The target is a secretion system C-terminal sorting domain-containing protein from unclassified Bacteroidota.

Target sequence: MSYNITFGINVITTGNENIFTEKQNISVFPNPSVTHTTINFSNPNNERFSLIIFNPIGQVVSKIDGIKNNSIRINTKDLKSGVYFFQLQNQYGIAGNGKFIRE

Starting nanobody, numbered sequentially: QVQLVESGGGLAQAGGSLRLSCAASGRLSSNTAMAWFRQPPGKEREFVAAGLWGFDYTYYADSVKGRFTISRDNAKNTVYLQMNSLKPEDTAVYYCAAGVLFGFTDPSVYDYWGQGTQVTVSS

The predicted pose of the binder on its target:
């Protein structure tokens, strides 16, 4: 299942009511993940991004720097089953957030 | 800047309930973790509960899981801690905090703190 968050007004995925102030479109597929997932995001200005992934107790389990494209493939094989949260950052700060499930 | 003010503390008997409030004077964004910490008498500040509202996710210390509930009222810009089945060991000063998302059980990642509200639970 793909998960999309548009930061700003009127989140429409999964039916949850949230208001976000950021305009970053992020999708995650496959979700749930078994061995991998891919995070897709907008990068029209060809900026460098970093990605931080953390577990349900807030521990950082992965950090990937130097992302120059509009997607990043995540190896989830060694992650325990559960929910994982991520932040996408650029030189100006946090550009987007999301989550995925590892089965 | 965010300013946090706790209220709702006081005296309770074991088995009783209290509801703490944390009013924020700034915008609470989806990129912010909101948490409750407590400092028991003579001990260090310890994590109680956190809300990661942009992820629709809450997390609790094992000592309070099933008894305490963290929630948020966006219209009032207020975070609550509902404390049920209180025990004498819940006696502490309770602090509301706001900070970054990762490391949210670690007090060092929180930039904004309230002044604290005393909770005393008698046996």
């Amino acid at each position: 299942m793909s998960y999309n968050i548009t930061f700003g007004i009127n989140v429409i995925t999964t039916g949850n009511e949230n208001i976000f102030t950021e305009k970053q479109n992020i999708s995650v597929f496959p979700n749930p993940s078994v061995t991998h997932t891919t995070i897709n995001f907008s990068n029209p200005n060809n900026e460098r991004f970093s990605l931080i992934i953390f577990n349900p107790i807030g521990q950082v389990v992965s950090k990937i720097d130097g992302i120059k494209n509009n997607s990043i493939r995540i190896n989830t094989k060694d992650l325990k089953s559960g929910v994982y949260f991520f932040q996408l950052q650029n030189q100006y700060g946090i550009a987007g957030n999301g989550k995925f499930i590892r089965e | 800047q965010v300013q946090l003010v706790e209220s709702g503390g006081g005296l309770a008997q074991a088995g009783g309930s209290l509801r703490l409030s944390c009013a924020a004077s700034g915008r609470l964004s989806s990129n912010t973790a909101m948490a409750w910490f407590r400092q028991p008498p003579g001990k260090e500040r310890e994590f109680v509960a956190a809300g990661l509202w942009g992820f629709d996710y809450t997390y609790y210390a094992d000592s309070v899981k099933g008894r305490f509930t963290i929630s948020r009222d966006n219209a009032k810009n207020t975070v609550y801690l509902q404390m049920n089945s209180l025990k004498p060991e819940d006696t502490a000063v309770y602090y509301c905090a706001a900070g970054v998302l990762f490391g949210f059980t670690d007090p060092s990642v929180y930039d904004y703190w309230g002044q604290g509200t005393q909770v005393t639970v008698s046996s």

All structures and binding changes here are computed, not measured.

## Asn31 and Phe102

The binder's Asn31 touches target Ile94 and hydrogen-bonds to Asn97, while its Phe102 rests on target Ile52, Phe54 and Val60. Is predicted binding preserved, improved or reduced with aspartate in place of Asn31 and methionine in place of Phe102?

Reduced, with no reliable pose. That hydrophobic patch may prefer a ring, though either swap could be responsible.

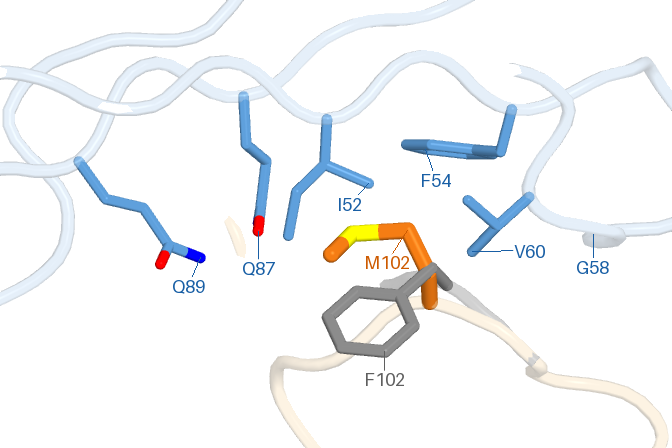
Methionine (orange) in place of Phe102 (gray), overlaid on the parent pose beside target Ile52, Phe54 and Val60 (blue). Dashes in these pictures mark polar contacts in a single prediction; a bond that most other predictions lack is treated as absent in the text.

## Ser30 and Phe102

Binder Ser30 only grazes target Asn97. Does tryptophan in its place, with valine in place of Phe102, help or hurt predicted binding?

It hurts, and the pose is uncertain. Valine may be too short to cover the patch.

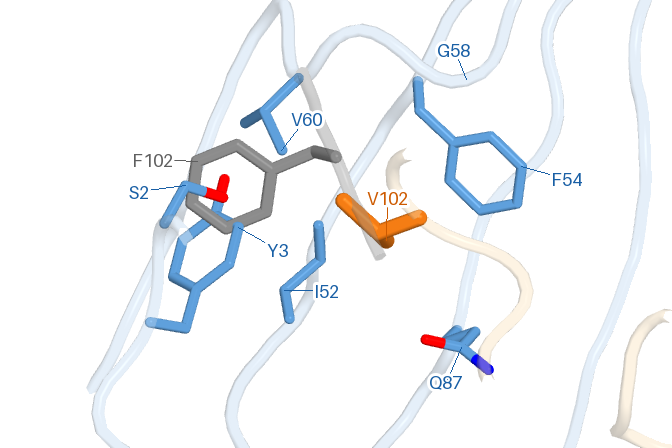
Valine in place of Phe102, near target Ile52, Phe54 and Val60.

## Leu52 and Phe102

Binder Leu52 and Phe102 both touch target Phe54. Is predicted binding worse with phenylalanine in place of Leu52 and tyrosine in place of Phe102?

Yes, worse. Without a dependable pose, contacts cannot say which enlargement matters.

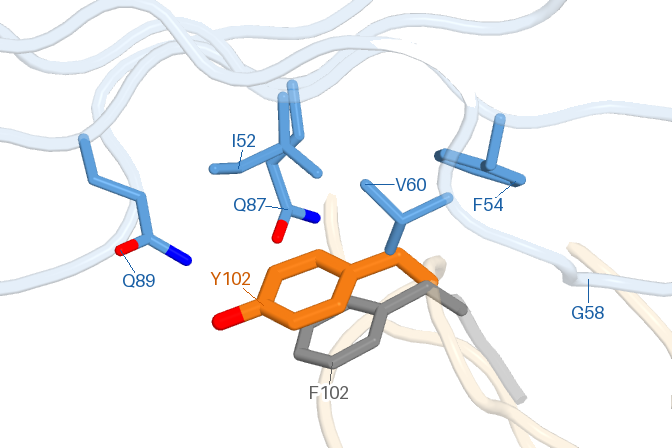
Tyrosine in place of Phe102, near target Phe54, Val60 and Gln87.

## Ser30, Tyr59 and Phe104

Binder Tyr59 touches target Ile57, and Phe104 covers the target's Pro56–Gly58 loop. Do tyrosine in place of Ser30, tryptophan in place of Tyr59 and isoleucine in place of Phe104 strengthen predicted binding?

No, they weaken it. No clear pose emerges; perhaps the original rings fit this loop better.

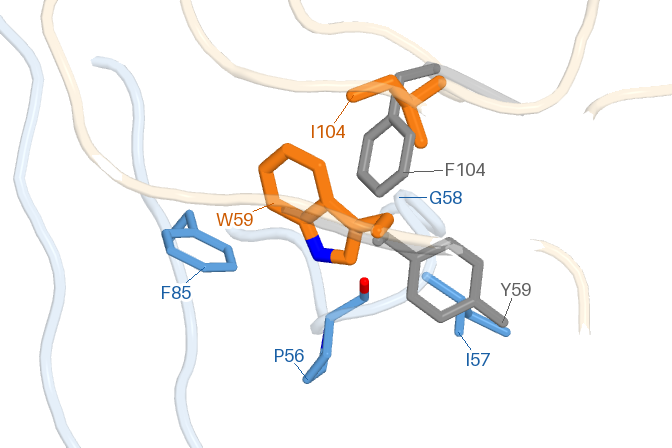
Binder Ile104 and Trp59, overlaid on the parent pose beside target Pro56, Ile57 and Gly58.

## Asp56 and Gly103

Binder Asp56 has no steady contact, while Gly103 shares a backbone hydrogen bond with target Gly58. What happens to predicted binding with asparagine in place of Asp56 and aspartate in place of Gly103?

It falls, leaving the pose unresolved. A carboxylate may be costly beside the hydrophobic patch. The starting design remains the parent sequence.

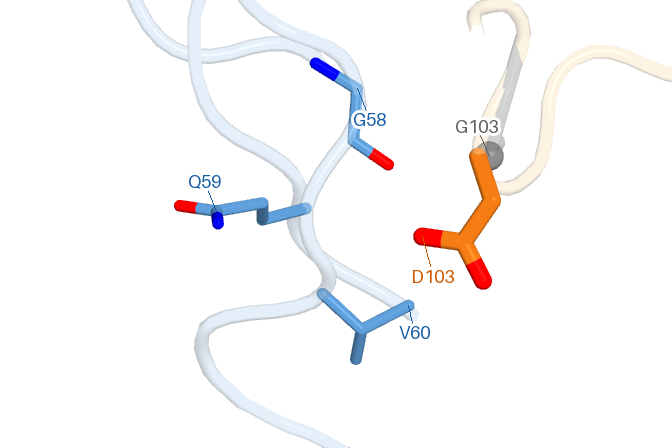
Aspartate in place of Gly103, overlaid on the parent pose beside target Gly58 and Val60.

## Leu28 and Phe55

Binder Leu28 has no steady contact. Phe55, in CDR2, lies against target Phe54, Phe85, Asn97 and Gly98, with a backbone hydrogen bond to Lys99. Do threonine in place of Leu28 and leucine in place of Phe55 help or hurt?

They help predicted binding, and this becomes the parent sequence. Leu55 gives up only target Phe54, and Thr28 brushes target Phe20. The pose shifts: binder Ser30 gains a backbone hydrogen bond to target Asn97, while binder Asn31 and Val100 reach target Gly96 and Ile94, respectively. The smaller leucine may permit closer seating, though neither swap is tested alone.

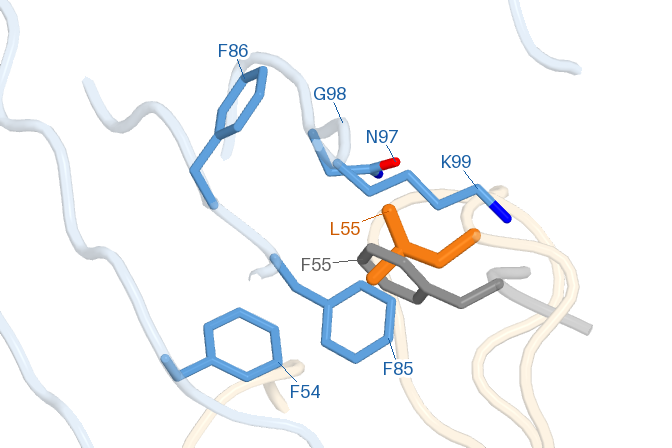
Leucine in place of Phe55, near target Phe85, Asn97 and Lys99.

## Tyr57, Phe102 and Phe104

Binder Tyr57 touches target Pro56 and Phe85 and hydrogen-bonds to the proline's backbone; Phe102 and Phe104 cover the patch and loop. Is predicted binding worse with phenylalanine in place of Tyr57, serine in place of Phe102 and leucine in place of Phe104?

Yes, far worse, with no trustworthy pose. Losing tyrosine's hydroxyl and two rings probably sacrifices both bonding and packing.

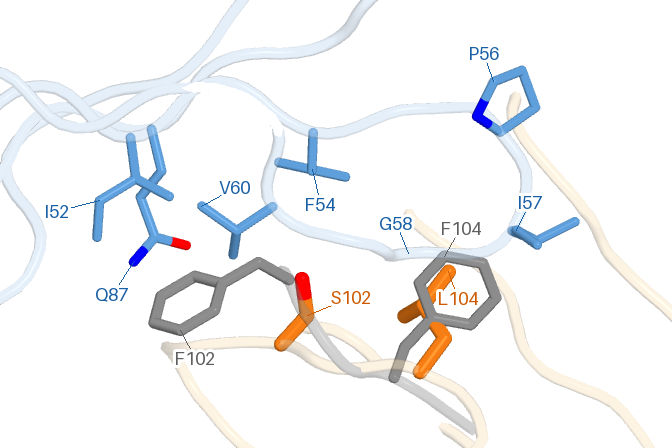
Binder Ser102 and Leu104, overlaid on the parent pose beside target Phe54, Ile57 and Val60.

## Phe102, Gly103 and Asp111

In CDR3, Phe102 meets target Ile52, Phe54, Val60 and Gln87, Gly103 bonds to target Gly58, and Asp111 has no steady partner. Do tyrosine in place of Phe102, lysine in place of Gly103 and glutamine in place of Asp111 make a stronger binder?

Yes, far stronger in the prediction, and all three carry forward. In a shifted pose, Tyr102 keeps the same partners and Gln111 stays unengaged. Lys103 retains the backbone bond and adds packing on target Val60, plausibly through its long hydrocarbon stem. No single swap can take the credit.

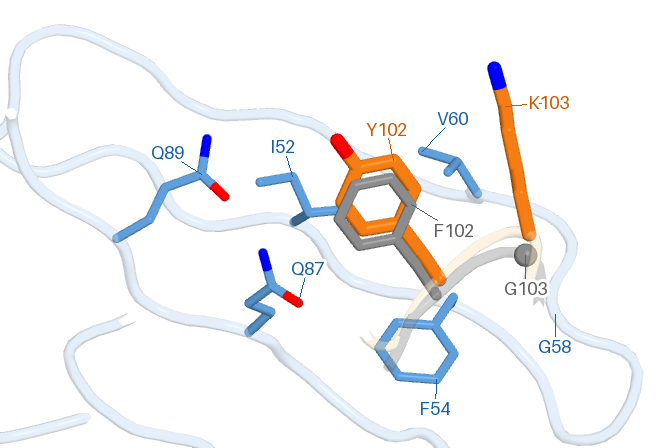
Tyrosine and lysine in place of Phe102 and Gly103, near target Gly58, Val60 and Gln87.

## Leu55 and Tyr102

Binder Leu55 rests on target Phe85, Asn97 and Gly98, and Tyr102 covers the hydrophobic patch. Is predicted binding preserved, improved or reduced with phenylalanine in place of Leu55 and asparagine in place of Tyr102?

Greatly reduced. The binder docks differently, with Asn102 against target Tyr3. A small polar side chain probably cannot hold the patch.

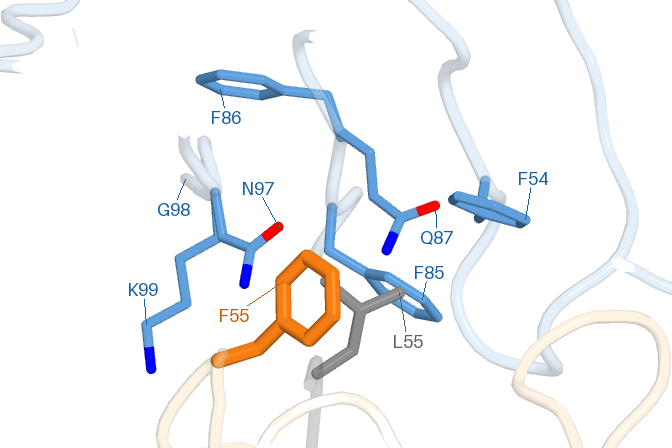
Phenylalanine in place of Leu55, near target Phe85, Phe86 and Gln87.

## Leu55 and Tyr102 again

Starting from those same contacts, does phenylalanine in place of both Leu55 and Tyr102 help or hurt?

It hurts predicted binding greatly. Phe102 keeps its partners, while Phe55 gains target Phe54 but loses the bond to Lys99. Binder Ser30 and Leu101 lose backbone bonds to target Asn97 and Gln87, and Val100 leaves target Ile94. Bulk at 55 may displace the binder, though the missing hydroxyl could also matter.

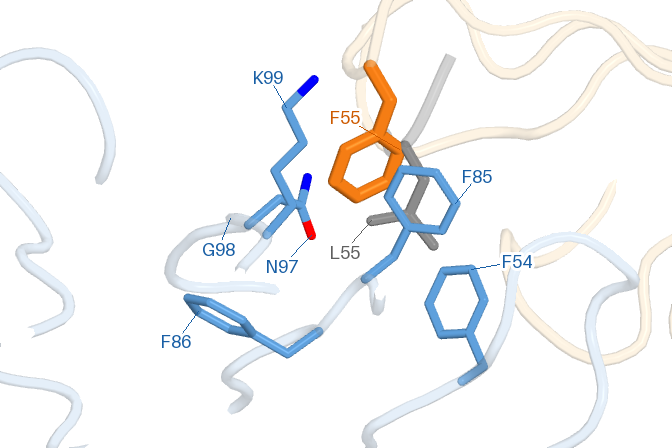
Phenylalanine in place of Leu55, near target Phe54, Phe85 and Lys99.

## Thr28, Gly54 and Phe104

Binder Thr28 now touches target Ile19, Gly54 skims target Asn97, and Phe104 covers the loop. Is predicted binding worse with leucine in place of both Thr28 and Phe104, and serine in place of Gly54?

Yes, much worse, and the binder cannot be placed reliably. Position 104 may need its ring, but it never changes alone.

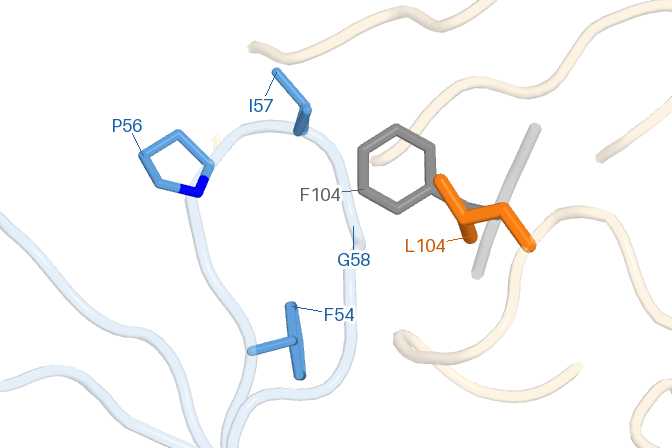
Leucine in place of Phe104, near target Pro56, Ile57 and Gly58.

## Leu55, Asp56 and Leu101

Binder Leu55 sits on target Phe85, and Asp56 grazes target Lys99. Leu101 touches target Phe54, Gln87 and Asn97, with a backbone bond to Gln87. Do methionine in place of Leu55, glutamate in place of Asp56 and isoleucine in place of Leu101 strengthen predicted binding?

No, it is far weaker. Met55 keeps leucine's contacts, Glu56 makes no steady one, and Ile101 loses the backbone bond. Although binder Asn31 gains one to target Gln87, Val100 leaves target Ile94 and Phe104 leaves target Pro56. Isoleucine's branching near the backbone may distort CDR3.

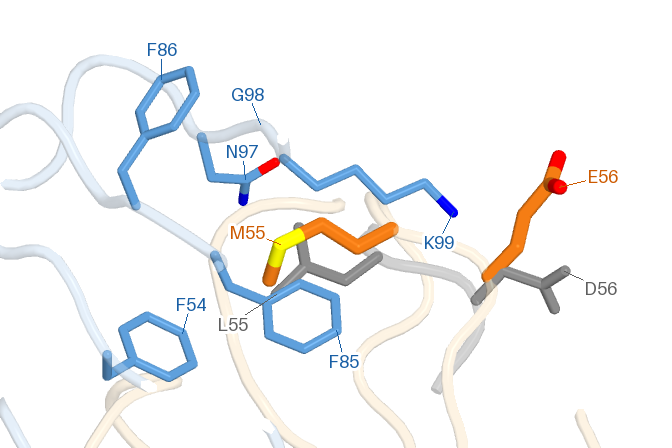
Methionine and glutamate in place of Leu55 and Asp56, near target Phe85 and Lys99.

## Thr28 and Leu55

Binder Thr28 meets target Ile19, and Leu55 bonds to target Lys99. How does predicted binding respond to leucine in place of Thr28 and phenylalanine in place of Leu55?

It drops sharply. Leu28 disengages, the backbone bonds of binder positions 30, 55 and 101 disappear, and Val100 leaves target Ile94. These interface losses recur with Tyr102 intact, pointing to Phe55 as the likely cause.

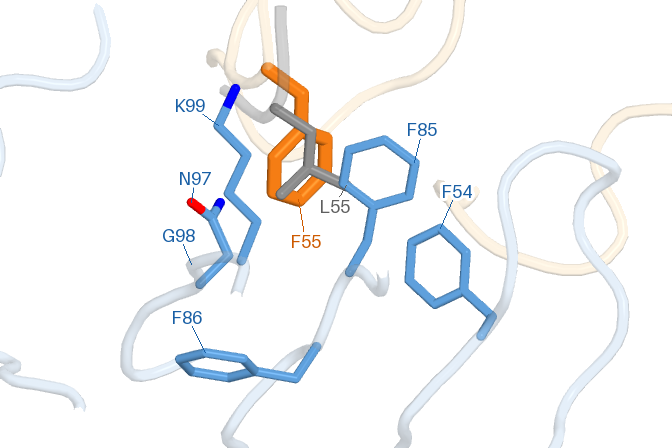
Phenylalanine in place of Leu55, near target Phe54, Asn97 and Lys99.

## Arg27, Leu52 and Leu101

Binder Arg27 brushes target Ile9, Asn10 and Phe20; Leu52 and Leu101 both touch target Phe54. Do lysine in place of Arg27, arginine in place of Leu52 and isoleucine in place of Leu101 help or hurt?

They hurt predicted binding badly, leaving no convincing pose. Burying a charge against target Phe54 may be costly, and Ile101 is again suspect.

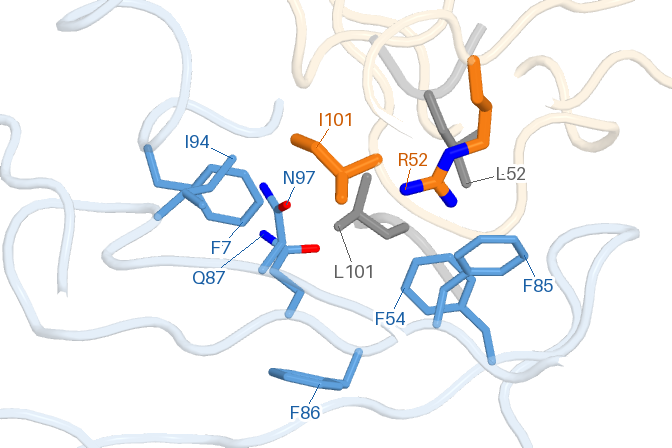
Isoleucine and arginine in place of Leu101 and Leu52, near target Phe54 and Gln87.

## Arg27 and Val109

Binder Arg27 makes only glancing contacts, and Val109 has no steady one. Is predicted binding worse with leucine in place of Arg27 and methionine in place of Val109?

No, it is better, and this variant becomes the parent sequence. The pose shifts, but neither new residue steadily touches the target, so contacts do not explain the gain.

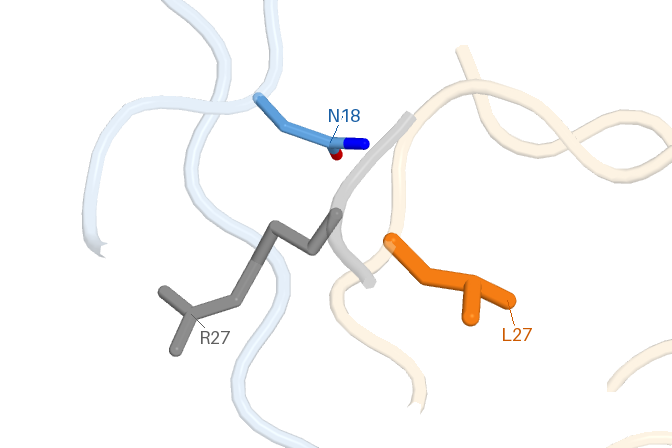
Leucine in place of Arg27 near target Asn18, with the old binder overlaid on the new pose.

## Ala98 and Leu101

Binder Ala98 grazes target Ile9, and Leu101 lies against target Phe54, Gln87 and Asn97. Do valine in place of Ala98 and tryptophan in place of Leu101 strengthen predicted binding?

No, it is much weaker. Val98 has no steady contact, and Trp101 keeps its bond to target Gln87 but loses packing there. Binder Ser30 and Leu55 lose their backbone bonds, and Leu55 leaves target Asn97. The large indole may pry the interface open.

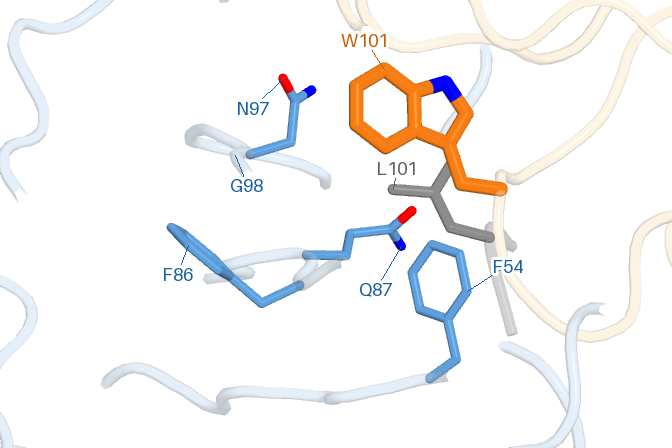
Tryptophan in place of Leu101, near target Phe54, Gln87 and Asn97.

## Leu52 and Leu101

Both binder leucines touch target Phe54. Is predicted binding preserved, improved or reduced with glutamate in place of Leu52 and tyrosine in place of Leu101?

Greatly reduced, without a settled pose. Charge at 52, bulk at 101 or both may be responsible.

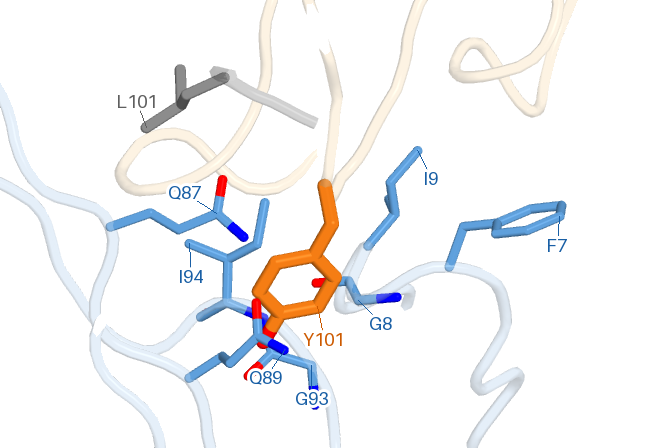
Tyrosine in place of Leu101, overlaid on the parent pose beside target Gln87 and Ile94.

## What the target wants

The best design carries Leu27, Thr28, Leu55, Tyr102, Lys103, Met109 and Gln111. It is predicted to bind far better than the start, with a confidently modelled interface.

Final sequence: QVQLVESGGGLAQAGGSLRLSCAASGLTSSNTAMAWFRQPPGKEREFVAAGLWGLDYTYYADSVKGRFTISRDNAKNTVYLQMNSLKPEDTAVYYCAAGVLYKFTDPSMYQYWGQGTQVTVSS

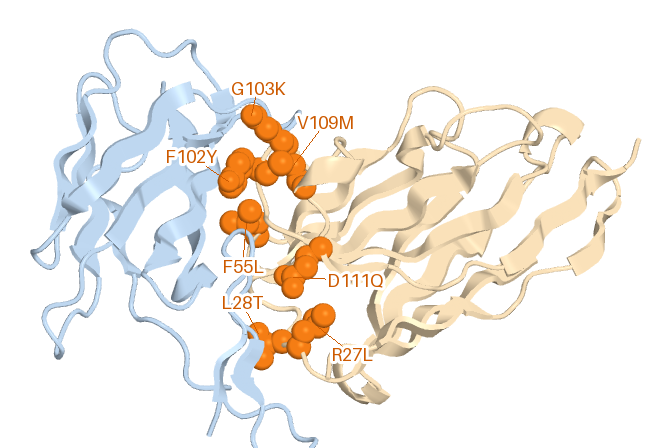
The final complex, with the target pale blue, the binder pale orange and changed side chains as orange spheres.

The predictions favor hydrophobic packing around target Phe54 and Phe85, secured by backbone hydrogen bonds to target Gly58, Gln87, Asn97 and Lys99. On the binder, that means leucines at 52, 55 and 101, tyrosine at 102, and lysine at 103 reaching target Val60. They also favor keeping aromatic Tyr57, Tyr59 and Phe104 around the target's Pro56–Gly58 loop, with binder Ser30, Asn31 and Val100 holding the strand at target Ile94 and Asn97.

Because the swaps come in groups, the cautions are inferences: avoid charge at binder position 52, phenylalanine at 55, isoleucine or large rings at 101, aspartate at 103, and losing the rings at 102 and 104.